Side-chain requirements of a minibinder directed at SdhE

The target was the FAD assembly factor SdhE from Hyphomicrobiales.

Target sequence: MPESILSASSLDTRRRRIAYRAWHRGIREMDLILGQYVDTHIISLGDGELDALEYIMSFEDRDLLTWFTGEVKTPDDVDTPIFKAILKHRETMDFV

Starting binder sequence: ESLYDIVLKRMKRFLRLFLGKKSSPYKEAIRLVRKKRRSIIRRHEEEGDDDDDEEDKERLGRLLYRSAFLVAFNFLIKVRKEKEKNQ

This is the structural model for those sequences.
């Protein structure tokens, strides 16, 4: 089974780029965190949410992991509804 | 090197980004990952999947890695929450 279940041909260019980048980070752990969230939610996100998601995805994988795990306090401008939703999505990953 | 050992090796590398190699939390995280691995192997064997089938092997590998990561990731979050409670 492929890691992503989302058909690229069903999305506009912006969303396709986000989905590609979410699954091709360079650290597989981040692929799982971001990619599975994106596959589930990308279609339903509005432009403002896409802006916030792209911002979060601009950070290095190690920084994101230290924030997601709570090892380092998440900066206020990163600790947004999208960031919290990505972290909460992990609760459903064992059932997919 | 077996598929199972490859997955465990990757999880050890991941956990060491956050936990000292000989620390009590590190040892517990590894125990939980090994426990989950045994559960997945047992279920795979009960389903009768053909280990020589390349598609089944790849599917098992993805399941093993994904499950081990979630166990490790959730454990790291738990450790952080316990640390916050003790501040």
């Amino acid at each position: 089974m492929p890691e992503s279940i989302l058909s690229a041909s069903s999305l506009d260019t912006r969303r396709r780029r986000i989905a590609y980048r979410a699954w091709h980070r360079g650290i597989r752990e981040m692929d799982l965190i971001l990619g599975q969230y994106v596959d589930t939610h990308i279609i339903s996100l509005g432009d403002g949410e896409l802006d916030a998601l792209e911002y979060i995805m601009s950070f290095e994988d190690r920084d994101l992991l230290t924030w997601f795990t709570g090892e380092v306090k998440t900066p206020d401008d990163v600790d947004t509804p999208i960031f919290k939703a990505i972290l909460k999505h992990r609760e459903t990953m064992d059932f997919v | 090197e077996s598929l199972y050992d490859i997955v465990l090796k990757r999880m050890k590398r991941f956990l060491r980004l956050f936990l000292g190699k000989k620390s009590s939390p590190y040892k517990e995280a590894i125990r939980l990952v090994r426990k989950k691995r045994r559960s997945i192997i047992r279920r795979h064997e009960e389903e009768g999947d053909d280990d020589d089938d390349e598609e089944d092997k790849e599917r098992l590998g993805r399941l093993l890695y994904r499950s081990a990561f979630l166990v490790a990731f959730n454990f790291l979050i738990k450790v952080r929450k316990e640390k916050e409670k003790n501040q």

Every structure and every effect on binding described here was a computational judgement drawn from a predicted interface, and none was measured.

Step 1. Ile40→Val and Leu70→Tyr together rendered the binder far stickier toward the target, as predicted. The starting design had no reliable placement, whereas in the variant Val40, in helix 2, rested on target Phe95, and Tyr70, in helix 3, lay against target Arg90, Met93 and Asp94. A ring with a polar tip plausibly suited this mixture of charged and nonpolar side chains, although neither edit was tested alone. Both were kept, and the variant became the reference, the best design so far, on which further edits were made.

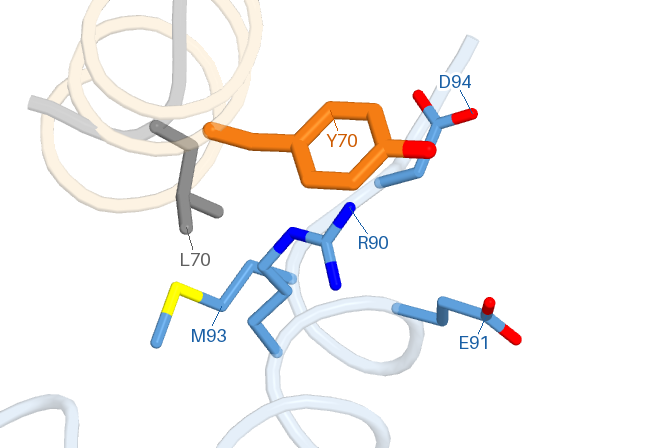
Binder Leu70→Tyr beside target Arg90, Glu91, Met93 and Asp94, with the old side chain in gray, the new one in orange and target residues in blue. Only one of the repeated predictions is pictured each time, with dashes for its possible hydrogen bonds; the text goes by what most predictions agree on, which may be fewer bonds.

Step 2. Tyr65→Phe and Phe73→Leu, both in helix 3 of the binder, greatly weakened predicted binding. Tyr65 had touched target Arg28 and Leu32 and hydrogen-bonded to Glu29, while binder Phe73 had nestled among target Ile33, Phe68, Thr69, Leu87 and Arg90. The variant could not be placed with confidence and was discarded. Leucine may have underfilled that largely nonpolar pocket, but the simultaneous loss of the tyrosine hydroxyl prevented a firm attribution.

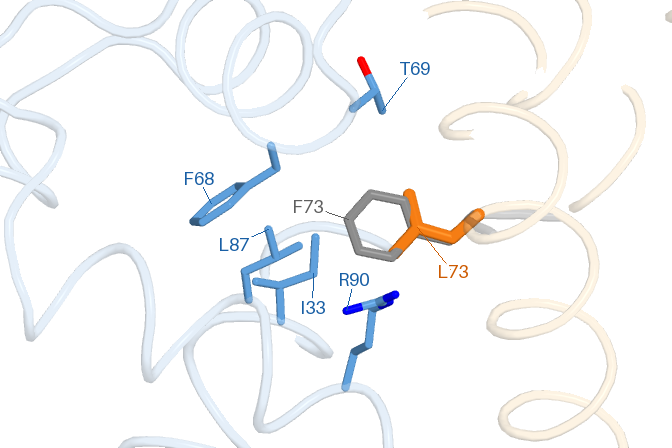
Binder Phe73→Leu, overlaid on the earlier pose, among target Ile33, Phe68, Thr69, Leu87 and Arg90.

Step 3. The modelled grip of the Arg66→Gln variant on the target neither tightened nor loosened appreciably. In helix 3, arginine had leaned on target Met93, whereas glutamine only grazed Leu32, Gln36 and Met93. The positive charge therefore seemed to contribute little in this design. The reference kept Arg66.

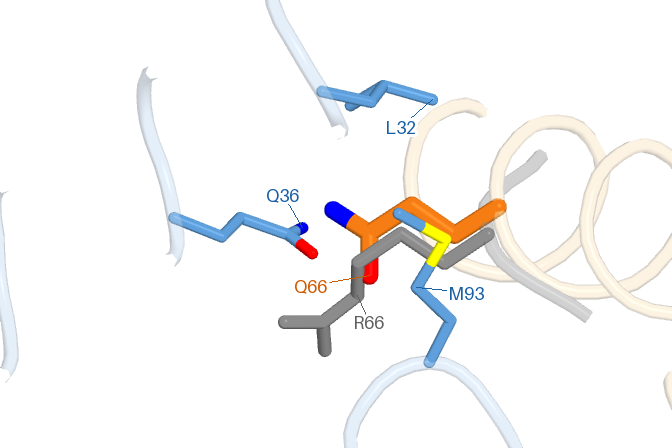
Binder Arg66→Gln near target Leu32, Gln36 and Met93.

Step 4. Here Phe18→Ala, Lys36→Arg, Tyr65→Phe and Phe73→Ile were examined. Predicted binding was sharply diminished, and no dependable pose remained. Phe18, in helix 1, had covered target Leu65, Thr66 and Thr69, and Lys36, in helix 2, had formed a salt bridge with target Asp94 and a hydrogen bond to the backbone of Val96. Removing the rings at binder positions 18 and 73 probably cost buried surface, though the other edits could have contributed. None was retained.

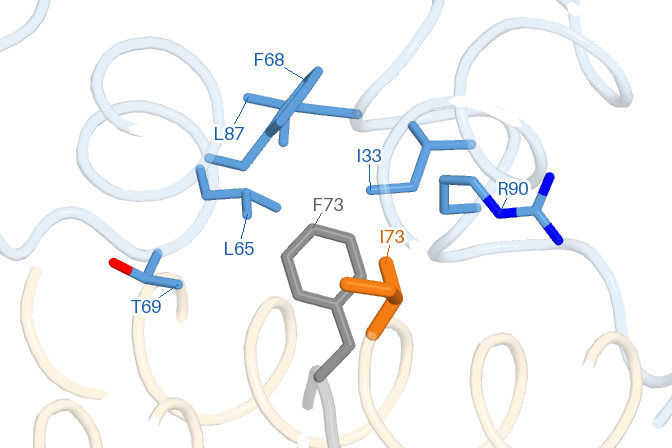
Binder Phe73→Ile among target Ile33, Leu65, Phe68, Thr69, Leu87 and Arg90.

Step 5. Arg10→Lys with Tyr70→Leu made the binder far less sticky in the prediction. Arg10, in helix 1, had paired with target Glu29 while lying against the like-charged Arg28. The second edit restored the starting leucine, taking away the ring that had met target Arg90, Met93 and Asp94, and the placement again became uncertain. This suggested a role for binder Tyr70 without isolating it. The reference stood.

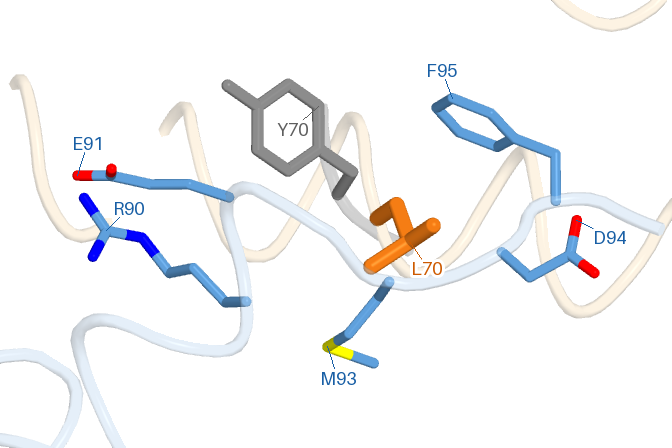
Binder Tyr70→Leu beside target Arg90, Glu91, Met93, Asp94 and Phe95.

Step 6. Ala29→Leu, Val40→Ile, Tyr70→Leu and Leu76→Val in the binder severely weakened computed binding. Ala29, in helix 2, had made no lasting contact, and Leu76, in helix 3, had rested on target Thr69. The other two edits undid step 1, which offered the simplest explanation for why this variant, like the starting design, lacked a settled pose. The set was dropped.

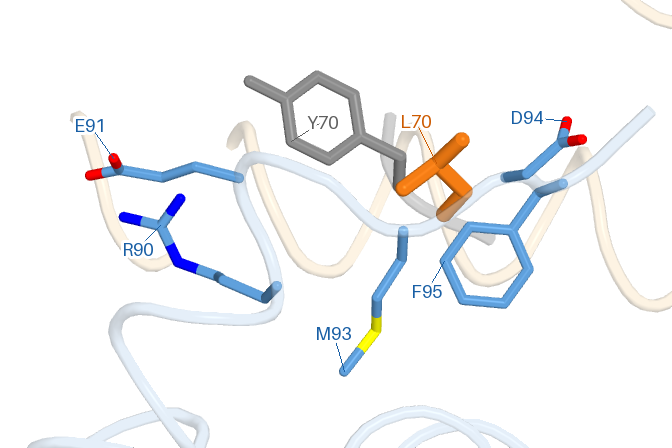
Binder Tyr70→Leu, shown with target Arg90, Met93, Asp94 and Phe95.

Step 7. The predicted grip of the Arg10→Tyr variant loosened. The salt bridge to target Glu29 and the contact with Arg28 disappeared, and the tyrosine merely brushed Glu29. Any relief from repulsion by target Arg28 apparently failed to repay those losses, so the binder kept Arg10.

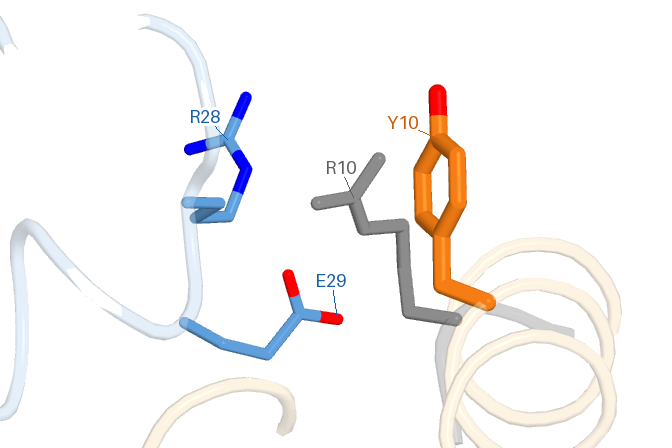
Binder Arg10→Tyr next to target Arg28 and Glu29.

Step 8. Arg43→Tyr, Phe73→His, Asn74→Gln and Leu76→Thr were examined together, and modelled binding was greatly diminished. Arg43, in helix 2, had lain along target Phe95 and Val96, and Asn74, in helix 3, had hydrogen-bonded to target Arg90. The new histidine and threonine brought polar groups to positions where nonpolar side chains had met target Thr69, and burying such groups may have been costly. With no trustworthy pose, the causes could not be separated, and the edits were set aside.

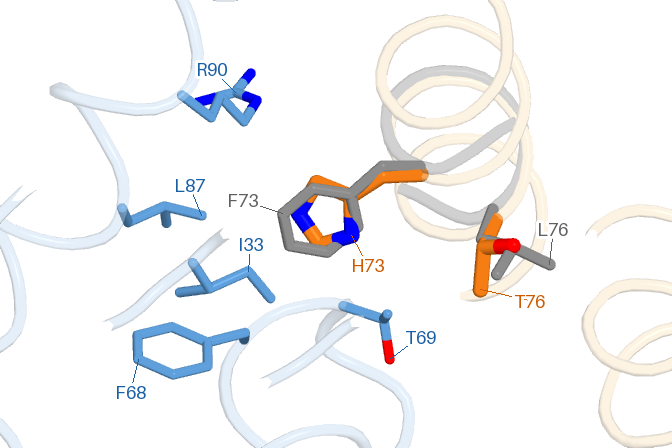
Binder Phe73→His and Leu76→Thr, overlaid on the earlier pose, with target Ile33, Phe68, Thr69, Leu87 and Arg90.

Step 9. Phe18→Tyr, Ser39→Arg, Tyr70→Pro and Ile77→Leu were predicted to leave the binder much less sticky. Ser39, in helix 2, had only skimmed target Val96, while Ile77, in helix 3, had pressed on target Thr69 and Arg90. Proline was a likely, though unproven, cause of the lost pose: it removed the ring of binder Tyr70 and lacks the backbone NH that a helix uses for hydrogen bonding. Nothing was carried forward.

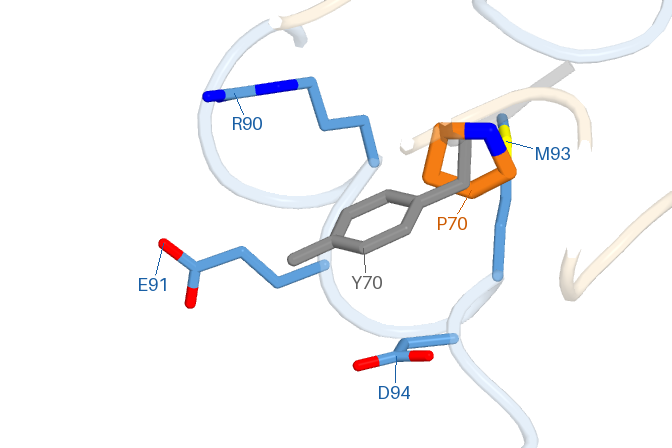
Binder Tyr70→Pro, overlaid on the earlier pose, beside target Arg90, Glu91, Met93 and Asp94.

Step 10. Phe14→Lys and Phe73→Gln in the binder weakened predicted binding by a wide margin, leaving the complex ill defined. Phe14, in helix 1, had contacted target Glu29 and Leu65, and binder Phe73 had occupied its pocket. Each edit exchanged a rigid hydrophobic ring for a flexible polar chain, presumably less suited to burial. Both phenylalanines stayed in the reference.

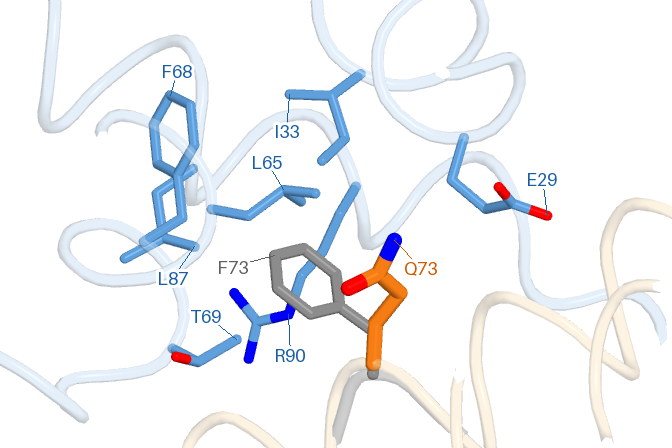
Binder Phe73→Gln, overlaid on the earlier pose, with target residues including Ile33, Phe68, Thr69, Leu87 and Arg90.

Step 11. The computed grip of the Arg43→Lys variant was about as tight as that of the reference. Lysine preserved the packing against target Phe95 and Val96 and added a hydrogen bond to the Phe95 backbone, which brought no evident gain. Either long basic side chain seemed adequate beside the target's C-terminus, and the edit was not adopted at this step.

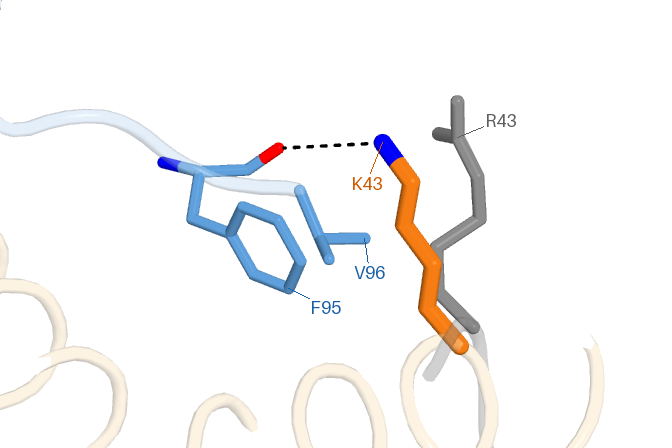
Binder Arg43→Lys alongside target Phe95 and Val96.

Step 12. Here Ser39→Ile, Tyr70→Leu, Phe73→Leu and Asn74→Arg were examined. Expected binding was heavily diminished, and the binder had no clear placement. Its residues 70, 73 and 74 had all engaged target Arg90. The edits stripped away both rings and replaced a hydrogen-bond partner with a potentially repulsive positive charge, any of which might have been responsible. The reference was unchanged.

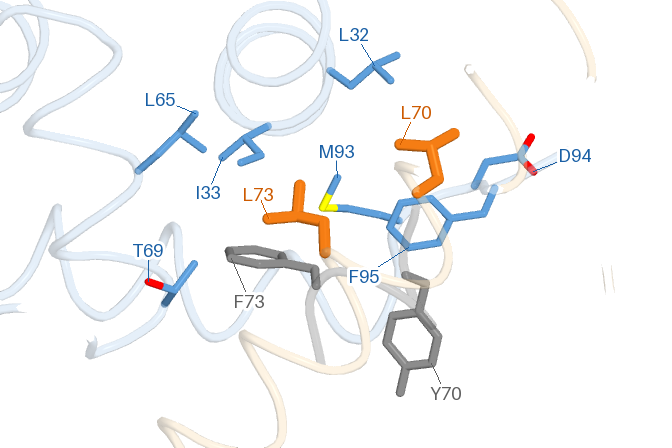
Binder Phe73→Leu and Tyr70→Leu with target Leu32, Ile33, Leu65, Thr69, Met93, Asp94 and Phe95.

Step 13. Phe73→Met alone rendered the binder far less sticky in the model, and no reliable pose survived. This step isolated a position previously altered only alongside others. Methionine is hydrophobic but slender and flexible, so the pocket formed by target Ile33, Phe68, Thr69, Leu87 and Arg90 appeared to require the shape of a phenyl ring as well as its nonpolar character. The binder retained Phe73.

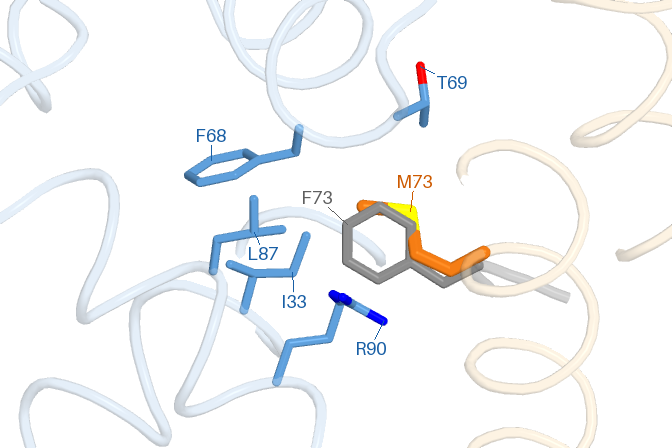
Binder Phe73→Met among target Ile33, Phe68, Thr69, Leu87 and Arg90.

Step 14. Lys36→Ile and Glu84→Gln in the binder strongly weakened predicted binding and left the pose in doubt. Isoleucine could supply neither the lysine's salt bridge to target Asp94 nor its hydrogen bond to the Val96 backbone. Because Glu84, near the end of helix 3, had scarcely reached target Gly70, loss of the lysine was the likelier cause, though it was not tested separately. Neither edit was kept.

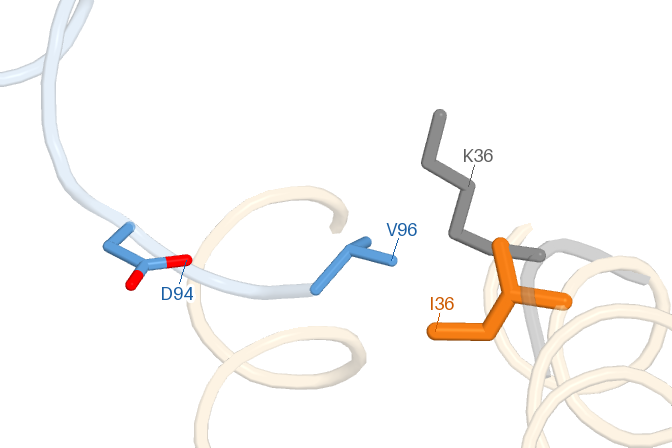
Binder Lys36→Ile near target Asp94 and Val96.

Step 15. The modelled grip of the Arg80→Gln variant tightened. Both side chains, late in helix 3, lay against the target loop at Gly70 and Glu71, but only arginine hydrogen-bonded to the Gly70 backbone. The contacts thus did not explain the gain. The Gln80 variant became the reference.

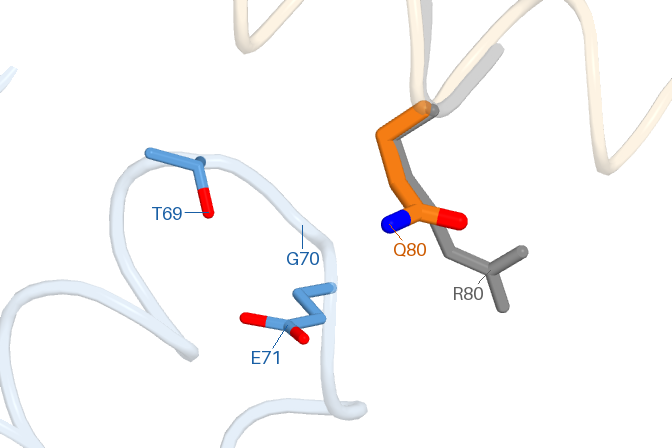
Binder Arg80→Gln beside target Thr69, Gly70 and Glu71.

Step 16. Phe18→Tyr, Phe69→Arg, Tyr70→Trp and Phe73→Tyr were examined next. Predicted binding was greatly diminished, with no credible placement. Phe69, in helix 3, had sat against target Glu29, Leu32, Ile33 and Met93, a mostly nonpolar patch that probably suited arginine poorly. The other edits preserved aromatic rings but added a hydroxyl or extra bulk, which closely fitting sites may not have tolerated. All four were discarded.

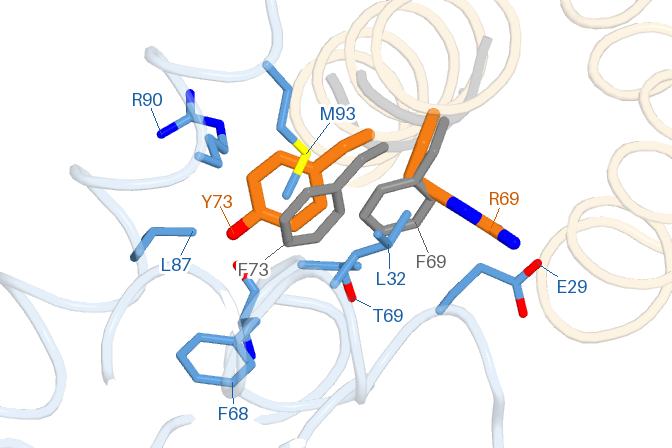
Binder Phe73→Tyr and Phe69→Arg, overlaid on the earlier pose, with target Glu29, Leu32, Phe68, Thr69, Leu87, Arg90 and Met93.

Step 17. Leu17→Arg, Arg43→Lys, Tyr65→Phe and Leu76→Val were predicted to make the binder stickier. In helix 1, Leu17 had offered a backbone hydrogen bond to target Arg62, whereas Arg17 formed a salt bridge with target Glu71. Binder Phe65 gave up the hydrogen bond to target Glu29 but lay against Arg28, Glu29 and Leu32. Binder Lys43 touched target Val96 but no longer Phe95, and binder Val76 still met target Thr69. Elsewhere, binder Arg10 gained a salt bridge to target Glu29 and no longer lay close to the charge of Arg28, binder Arg66 engaged target Met93, and binder Met11 and Phe14 lost contact with target Glu29. Better charge pairing may have underlain the gain, but no single edit could be credited. All four entered the reference, suggesting that Tyr65→Phe and Leu76→Val had not been the main liabilities in earlier steps.

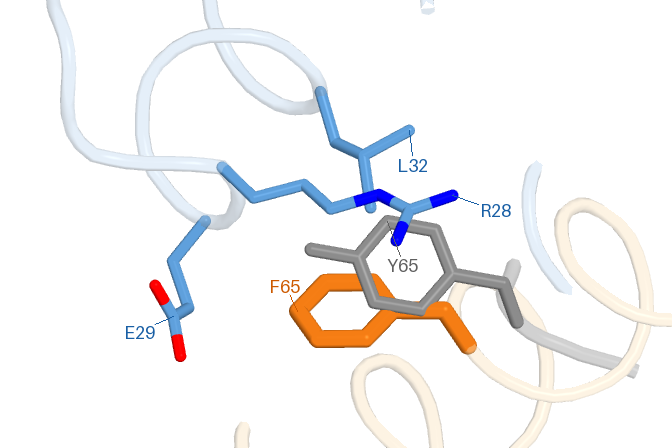
Binder Tyr65→Phe against target Arg28, Glu29 and Leu32.

Step 18. Phe18→His and Phe65→Ile in the binder drastically weakened computed binding, and the pose became unreliable. Phe18 had covered target Leu65, Thr69 and Glu71, and binder Phe65 had spanned target Arg28, Glu29 and Leu32. A smaller polar ring and a branched aliphatic chain probably covered these surfaces less well, although their separate effects were unknown. The reference was retained.

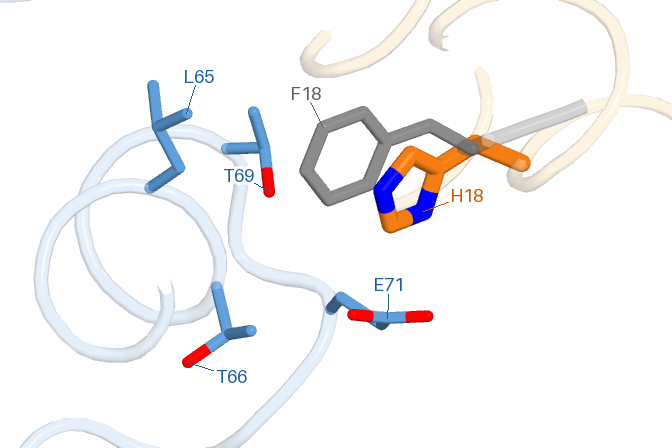
Binder Phe18→His, overlaid on the earlier pose, with target Leu65, Thr66, Thr69 and Glu71.

Step 19. The predicted grip of the variant carrying Lys22→Asp and Arg34→Lys neither tightened nor loosened noticeably. Neither position, the first in a loop and the second in helix 2, had a persistent target contact before or after, which presumably explained why even a charge reversal was tolerated. These edits were not carried forward.

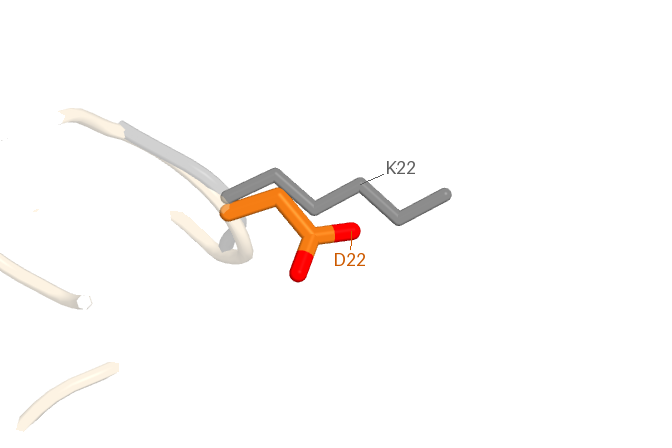
Binder Lys22→Asp, with no target residue close enough to be drawn.

The best design overall was the reference established in step 17. It differed from the start by Leu17→Arg, Ile40→Val, Arg43→Lys, Tyr65→Phe, Leu70→Tyr, Leu76→Val and Arg80→Gln, and it was predicted to bind far better, through a confidently modelled interface.

Final binder sequence: ESLYDIVLKRMKRFLRRFLGKKSSPYKEAIRLVRKKRRSVIRKHEEEGDDDDDEEDKERLGRLLFRSAFYVAFNFVIKVQKEKEKNQ

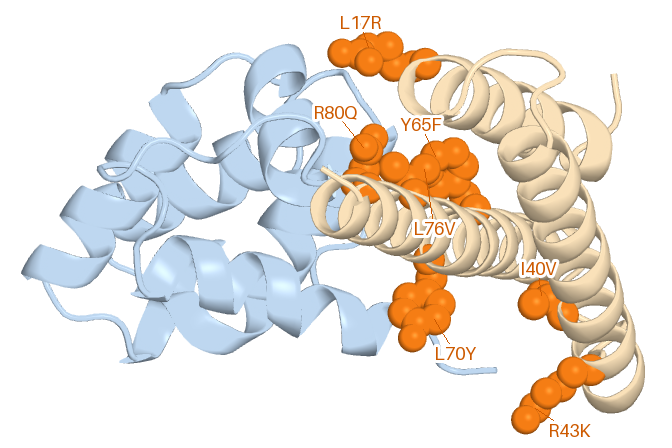
The whole final complex, with the target in pale blue, the binder in pale orange and side chains that differ from the start as orange spheres.

Taken together, the predictions favored an aromatic face on binder helix 3. The clearest requirement was phenylalanine at position 73, in the pocket of target Ile33, Phe68, Thr69, Leu87 and Arg90. Evidence from combined edits also supported tyrosine at 70 against target Arg90, Met93 and Asp94, phenylalanines at 65 and 69 around target Leu32, and, in helix 1, phenylalanine at 18 over target Leu65 and Thr69. Beside these rings, binder Asn74 hydrogen-bonded to target Arg90, and aliphatic side chains at 76 and 77 met target Thr69.

Around this core, the favored design placed basic side chains opposite the target's acidic ones, pairing binder Arg10, Arg17 and Lys36 with target Glu29, Glu71 and Asp94, respectively. Glutamine was preferred to arginine at binder position 80, while position 43 accepted arginine or lysine and position 66 arginine or glutamine. The predictions argued against replacing Phe73 even with another hydrophobic residue, against sets of edits that put aliphatic or more polar side chains in place of the other interface rings or a proline in helix 3, and against giving up the salt bridges at binder positions 10 and 36.